# Antibody recognition of a gamma-butyrobetaine hydroxylase-like domain

The target, a gamma-butyrobetaine hydroxylase-like N-terminal domain-containing protein from Nitrosomonadaceae: MQVKTISSNIPNGTLEILWNDGKRQLFTHAFLRTRCQCAHCKSYRLQGKATDVVSPQLRISGIHPAGMYGVQFIFNDGHDRGIYPWTYLRDLAP

The starting antibody Fv: VH: QVQLQQSGPELVKPGASVKISCKASGYNFLLYNLSWVKQRPGEGPEWIGRIVPLINMISSTGKFKDKATLTADKSSNTAYIHLSSLTSEDSAVYFCARTNQHLSLDYWGQGTTLTVSS VL: DIQMTQSPASLSASVGEAVTITCRLSENVGNFLAWYQQKQGKSPQLLVYRASNLAEGVPSRFSGSGSGTQFSLKINSLQPEDFGTYYCQHVPHDRLTFGGGTKLEIK

Predicted structure:
Amino acid sequence: MQVKTISSNIPNGTLEILWNDGKRQLFTHAFLRTRCQCAHCKSYRLQGKATDVVSPQLRISGIHPAGMYGVQFIFNDGHDRGIYPWTYLRDLAP
Amino acid sequence: QVQLQQSGPELVKPGASVKISCKASGYNFLLYNLSWVKQRPGEGPEWIGRIVPLINMISSTGKFKDKATLTADKSSNTAYIHLSSLTSEDSAVYFCARTNQHLSLDYWGQGTTLTVSS
Amino acid sequence: DIQMTQSPASLSASVGEAVTITCRLSENVGNFLAWYQQKQGKSPQLLVYRASNLAEGVPSRFSGSGSGTQFSLKINSLQPEDFGTYYCQHVPHDRLTFGGGTKLEIK
Repeated sequence: MQVKTISSNIPNGTLEILWNDGKRQLFTHAFLRTRCQCAHCKSYRLQGKATDVVSPQLRISGIHPAGMYGVQFIFNDGHDRGIYPWTYLRDLAP
Repeated sequence: QVQLQQSGPELVKPGASVKISCKASGYNFLLYNLSWVKQRPGEGPEWIGRIVPLINMISSTGKFKDKATLTADKSSNTAYIHLSSLTSEDSAVYFCARTNQHLSLDYWGQGTTLTVSS
Repeated sequence: DIQMTQSPASLSASVGEAVTITCRLSENVGNFLAWYQQKQGKSPQLLVYRASNLAEGVPSRFSGSGSGTQFSLKINSLQPEDFGTYYCQHVPHDRLTFGGGTKLEIK
């Protein structure tokens, strides 16, 4: 499955993904931040630390392709290591 | 190497519309964002917005929401900005620039001068 | 909107001198700050990205530093080709914003 469009609504803090098969997903920016799979975030969660508390005012500062296989989200808390493969996003549920 | 070639200067009347092109070469057009920047004479640059061609994503400031429409043609590696309802305030040089993963504008087009006059 | 203050607004210096230009922001932006040089009648050119990394082809007399809310661009041993206008740039809330500029003139 391929992404057809991504739309970010900064005032509402939401991000919509429309897939080429018609599937539509809606995430908050804060939710996406809690699902970062970078090495640091994975390690922190494996240590059992509570990290799912994120300000609902958190916003994506930037969106950039990560090769052909995914997307990088850069957040306004300075976190920029999050690469989200398309397969991961496709299976992700809020 | 990386080149962003913009369409030529435009002279238009108030109320008209214009479409400026930016043809990319020397890199994979789908793997970078492309920004548009306005610069009036004697002023600093002002970011209009960006498009991410791979995912058909557009971001722009509220100031330009109803003024500028950003599009891209993946088959021709060309980005466009469509400016509508032109006034003298829209007279400026318009640049396209490639936005990289560091959110910096690392390559710029040569600029397109738009003059709106009666 | 994040406030950006670039200072000084203008600066006169002689070839061979060192100068420092600053960019101050109302919010912490980590290290997502870039510096550009623009010569009259030309497109801006990237000098520094992520606060301190030189862009390809930029001479080593340029250096960037800082983090959070205050950033500096330093030019050691000014050359004739360094005169022009300098802009900082950052990305608050999915918006690219430029500073007001610093015009560097020959003394």

The site spanned the target's N-terminal strand, the stretch from R59 to M68, and the region from I74 to D80. VH lay mainly against target I6 and I63 to M68, while VL met S61, I74 and D80. Antibody residues are labelled VH or VL and numbered sequentially along each chain.

All structures here were modelled, and every binding effect is a prediction drawn from them rather than a measurement. Each step mutated the incumbent, the best design up to that point.

## VH L31T/Q101Y

VH L31 rested on target G67 and M68, while VH Q101 lay against target H64 and hydrogen-bonded to it through its backbone. Following L31T/Q101Y, the complex was predicted to be far less stable. No reliable pose emerged, and the loss could not be assigned to either mutation.

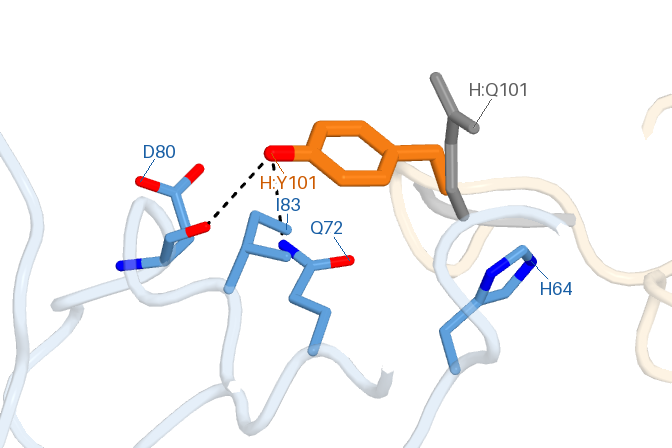
VH Q101Y near target H64, Q72, D80 and I83, with the old side chain gray, the new one orange and target residues blue. Dashes in these pictures mark polar contacts in a single prediction; the description keeps to bonds found in a majority of the models.

## VH L30K/N100D

VH L30 grazed target P65, and VH N100 grazed target H64. Against the target, L30K/N100D made for an essentially unchanged binder in the model. K30 reached target M68 and D100 formed a backbone hydrogen bond to H64, but these additions brought no net gain.

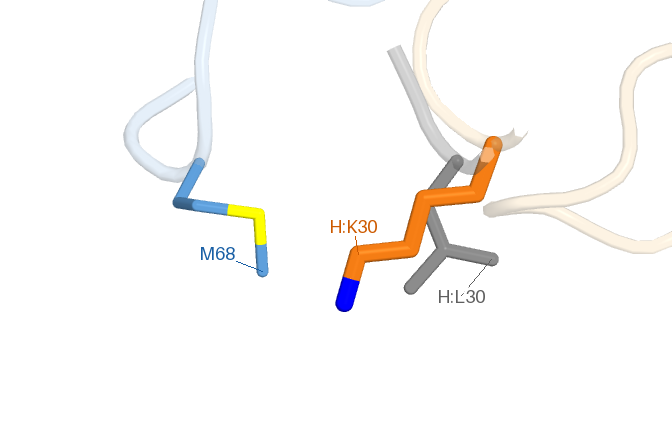
VH L30K beside target M68.

## VH Y32K

VH Y32 made only glancing contact with target H64 and P65. The Y32K variant was expected to bind about as strongly as the incumbent. Lysine found no lasting partner, suggesting that the ring had contributed little.

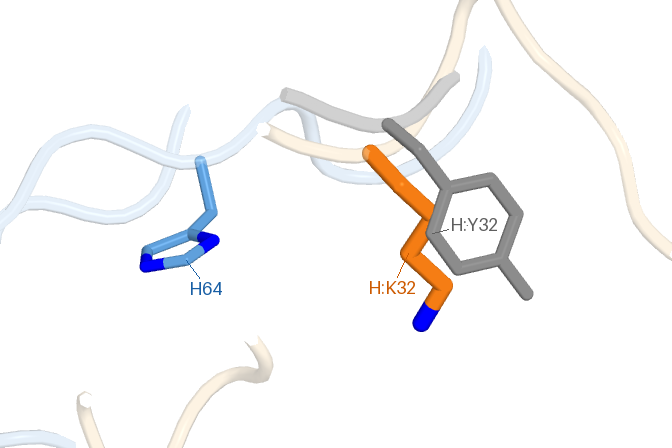
VH Y32K near target H64.

## VH N100Q

VH N100, in CDR-H3, only brushed target H64. All told, the N100Q variant was predicted to bind more weakly. Its placement was uncertain, so contacts offered no explanation. Since the similarly sized aspartate had been tolerated, the extra methylene may have disturbed the loop.

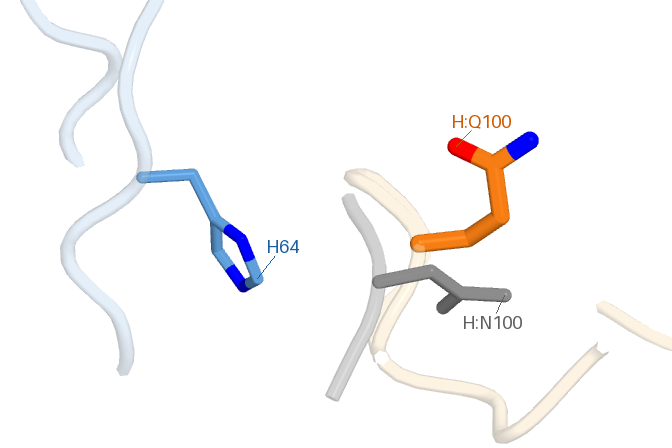
VH N100Q near target H64.

## VH Y32R/Q101R

This step exchanged VH Y32, at the edge of target H64 and P65, and VH Q101, which lay against H64. Grafting Y32R/Q101R onto the incumbent loosened its predicted grip, leaving no dependable pose. The earlier tolerance of lysine at 32 cast suspicion on R101, though neither arginine was tested alone.

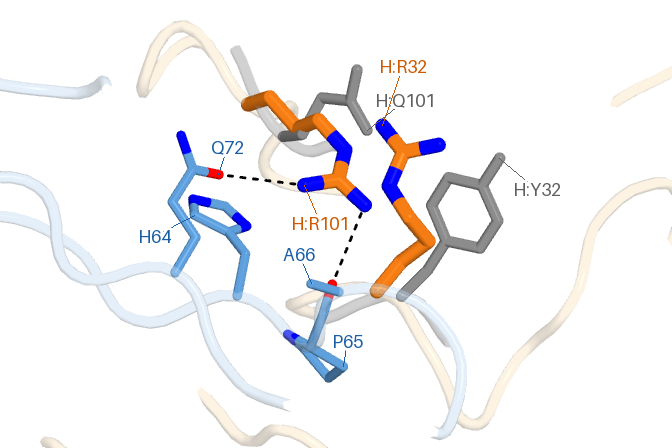
VH Y32R/Q101R with target H64, P65, A66 and Q72.

## VH N33L

VH N33 hydrogen-bonded to the backbone of target I63. The N33L variant was computed to associate far less readily than the incumbent, and its pose was unresolved. Leucine resembles asparagine in size but has no polar group, so it probably left the target backbone without a partner.

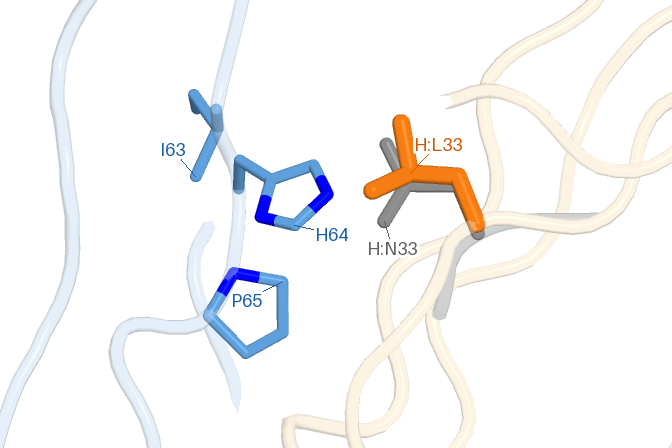
VH N33L beside target I63, H64 and P65.

## VL G30N

VL G30, in CDR-L1, had no steady contact with the target. Following G30N, the modelled complex was more stable, and this variant became the incumbent. The new amide hydrogen-bonded to the backbone of target N76. An exposed loop backbone suits a short polar side chain, and this bond apparently outweighed the lost contact between VL F32 and target D80.

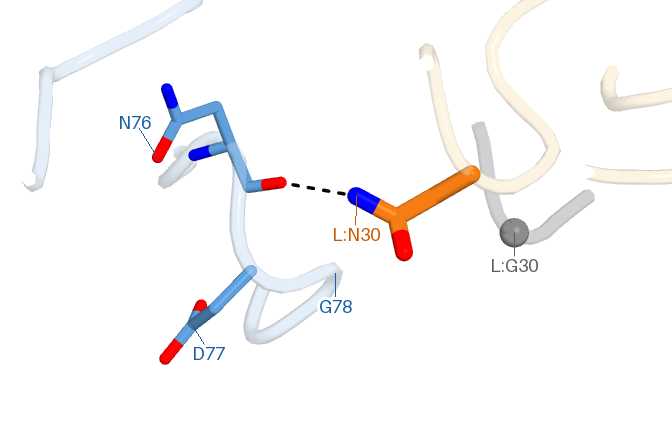
VL G30N beside target N76, D77 and G78.

## VH N33R

This step returned to VH N33, the partner of the target's I63 backbone. Against the target, N33R made for a far worse predicted binder, with no trustworthy pose. Arginine can donate hydrogen bonds but is long and charged. Taken with leucine, it suggested that the position needed both polarity and a short reach.

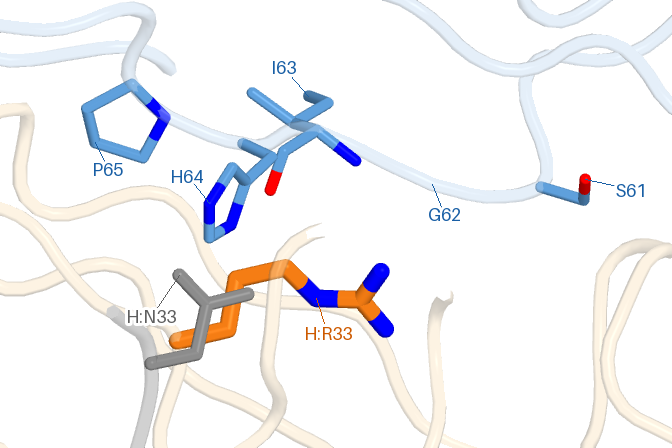
VH N33R alongside target S61 to P65.

## VL H93F

VL H93 sat against target I10 and R59. The H93F variant was expected to bind about as strongly as the incumbent and was not kept. Phenylalanine retained I10 but lost R59, so a more hydrophobic ring seemed to offer no advantage.

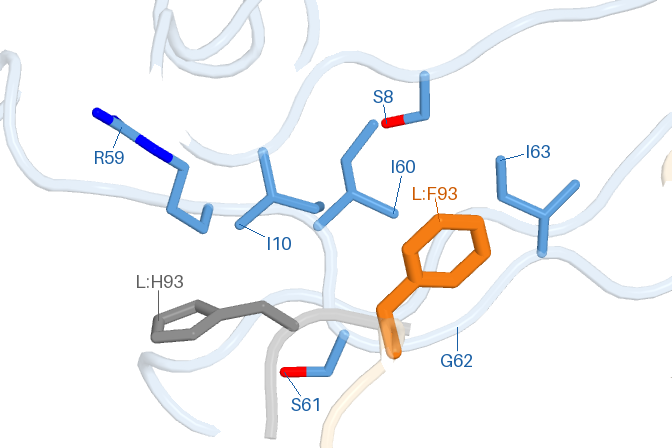
VL H93F with target S8, I10 and R59 to I63.

## VH T99L

In the incumbent, VH T99 scarcely reached target H64. All told, the T99L variant bound no differently in the model. Leucine packed against H64 and VH L31 gained target P65, but VH L103 lost target G62, changes that may have cancelled.

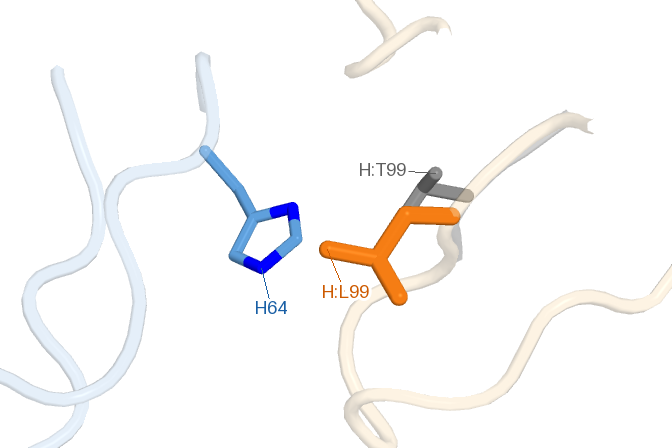
VH T99L beside target H64.

## VH L31H/Q101L

VH L31 now touched target G67, and VH Q101 still packed and hydrogen-bonded at target H64. Grafting L31H/Q101L onto the incumbent greatly loosened its predicted grip, and no pose could be trusted. Every variant replacing Q101 had fared poorly, but always with a second mutation, so its importance remained an inference.

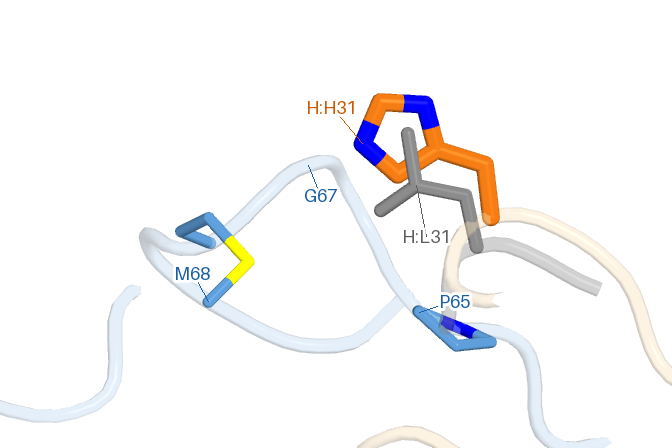
VH L31H near target P65, G67 and M68.

## VH M57F

VH M57, in CDR-H2, lay across target I6 and I63. The M57F variant was computed to associate more readily and became the incumbent. Phenylalanine kept both isoleucines and added target S8, while VH N33 gained a hydrogen bond to target H64. A broad, rigid ring plausibly covered this hydrophobic surface better than methionine, even though VL D94 lost its backbone bond to target S61.

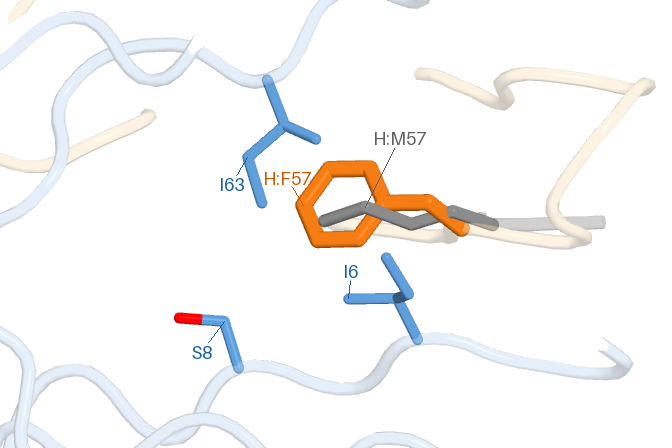
VH M57F against target I6, S8 and I63.

## VH N100T/L103N

VH N100 now made a backbone hydrogen bond to target H64, and VH L103 rested on target S61 and I74. Following N100T/L103N, the complex was predicted to be far less stable. T100 kept its bond, while N103 hydrogen-bonded to H64 and the S61 backbone but left I74. New polar bonds probably could not repay the lost hydrophobic packing, although T100 may have shared the blame.

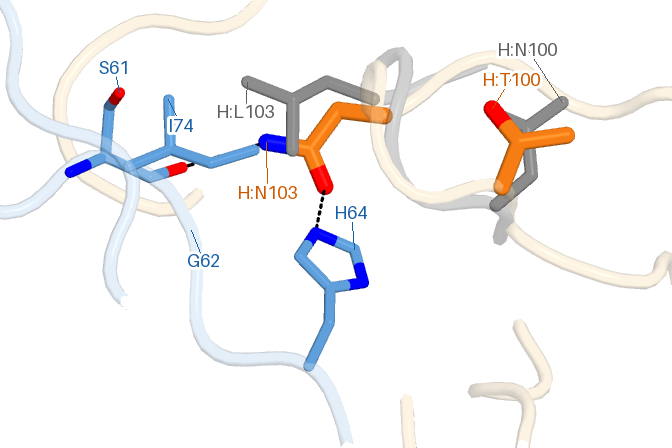
VH N100T/L103N with target S61, G62, H64 and I74.

## VL H93N/D94L

VL H93 now packed against target R59 and hydrogen-bonded to N76, while VL D94 touched target I10 and S61. Against the target, H93N/D94L made for a better predicted binder, which became the incumbent. N93 preserved the histidine's contacts. L94 spread over target I10 and I60 to I63 and formed a backbone-to-backbone bond with I60. Replacing a carboxylate with a hydrocarbon among isoleucines was the likely benefit, though neither mutation was isolated.

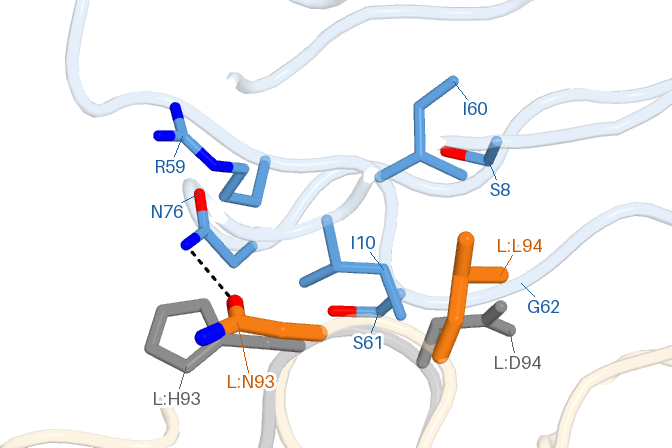
VL H93N/D94L with target S8, I10, R59 to G62 and N76.

## VL L94P

VL L94 covered target I10 and I60 to I63, with its backbone bonded to I60. The L94P variant was expected to bind less strongly. Proline kept only I10, and VL N93 lost its hydrogen bond to target N76. With a short reach and no backbone NH, proline presumably could reproduce neither leucine's packing nor its backbone pairing.

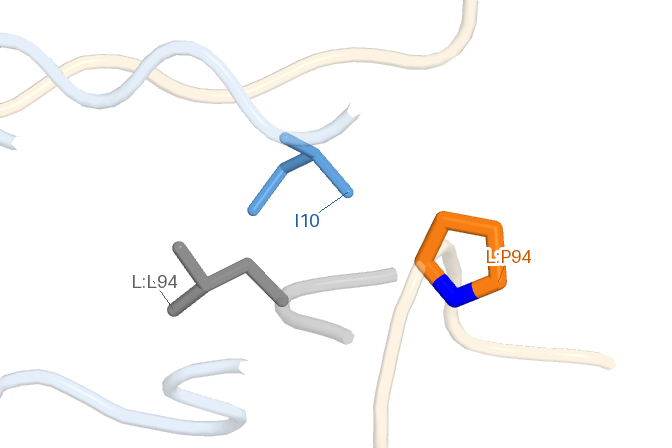
VL L94P beside target I10, with the previous binder overlaid on the new pose.

## VH I55F and VL P92Y

VH I55 contacted target V3, I6 and W86 and paired its backbone with I6, while VL P92 had no persistent contact. All told, the I55F/P92Y variant was predicted to bind more strongly and was retained. F55 kept the existing contacts and added target I63, P65 and V71, apparently filling the hydrophobic patch more completely. Y92 settled against target N76, and VL N93 gained a backbone bond to target S61. Either mutation, or both, could have supplied the gain.

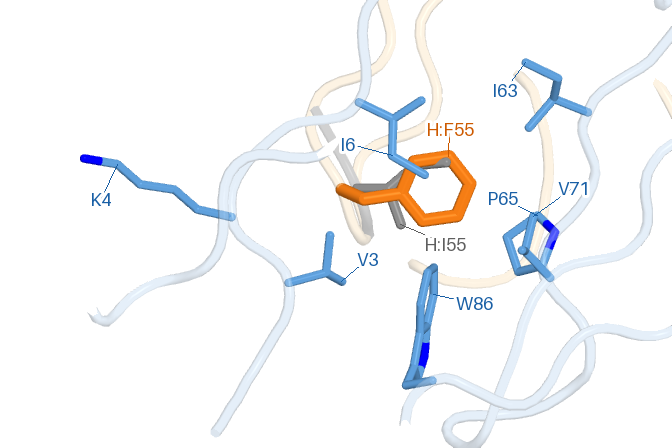
VH I55F among target V3, K4, I6, I63, P65, V71 and W86.

## What the target wants from a binder

The best design overall carried VH I55F/M57F and VL G30N/P92Y/H93N/D94L. Its interface was modelled with confidence, and its predicted binding was far better than that of the starting antibody.

Its sequence: VH: QVQLQQSGPELVKPGASVKISCKASGYNFLLYNLSWVKQRPGEGPEWIGRIVPLFNFISSTGKFKDKATLTADKSSNTAYIHLSSLTSEDSAVYFCARTNQHLSLDYWGQGTTLTVSS VL: DIQMTQSPASLSASVGEAVTITCRLSENVNNFLAWYQQKQGKSPQLLVYRASNLAEGVPSRFSGSGSGTQFSLKINSLQPEDFGTYYCQHVYNLRLTFGGGTKLEIK

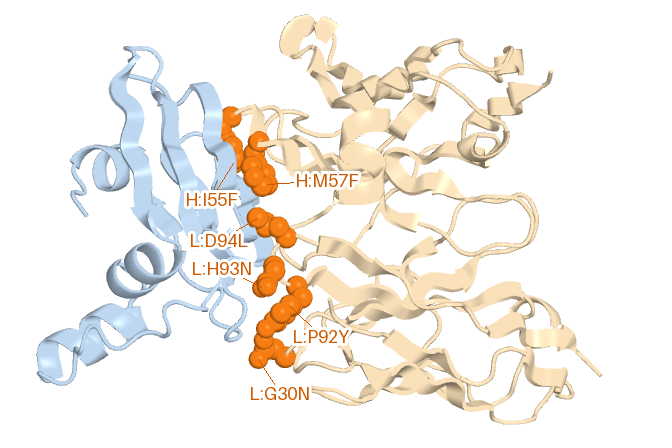
The final complex, with the target pale blue, the antibody pale orange and side chains that differ from the start as orange spheres.

The predictions favored broad hydrophobic coverage of the target's strands. Phenylalanines at VH 55 and 57 suited the surface around target I6 and I63, and leucine at VL 94 suited I10 and I60 to I63. VH L103 and VL F32 covered target I74, and VL R50 kept its salt bridge to target D80. Short amides were favored against exposed backbone, with VH N33 at target I63 and VL N30 at target N76. Support for VH F55 and VL Y92 and N93 came only from paired mutations.

The predictions argued against leucine or arginine at VH 33, glutamine at VH 100 and proline at VL 94. Less certainly, they discouraged replacing VH L31 or Q101, or making VH 103 polar. Extra contacts from VH 30 and 99 brought no computed gain.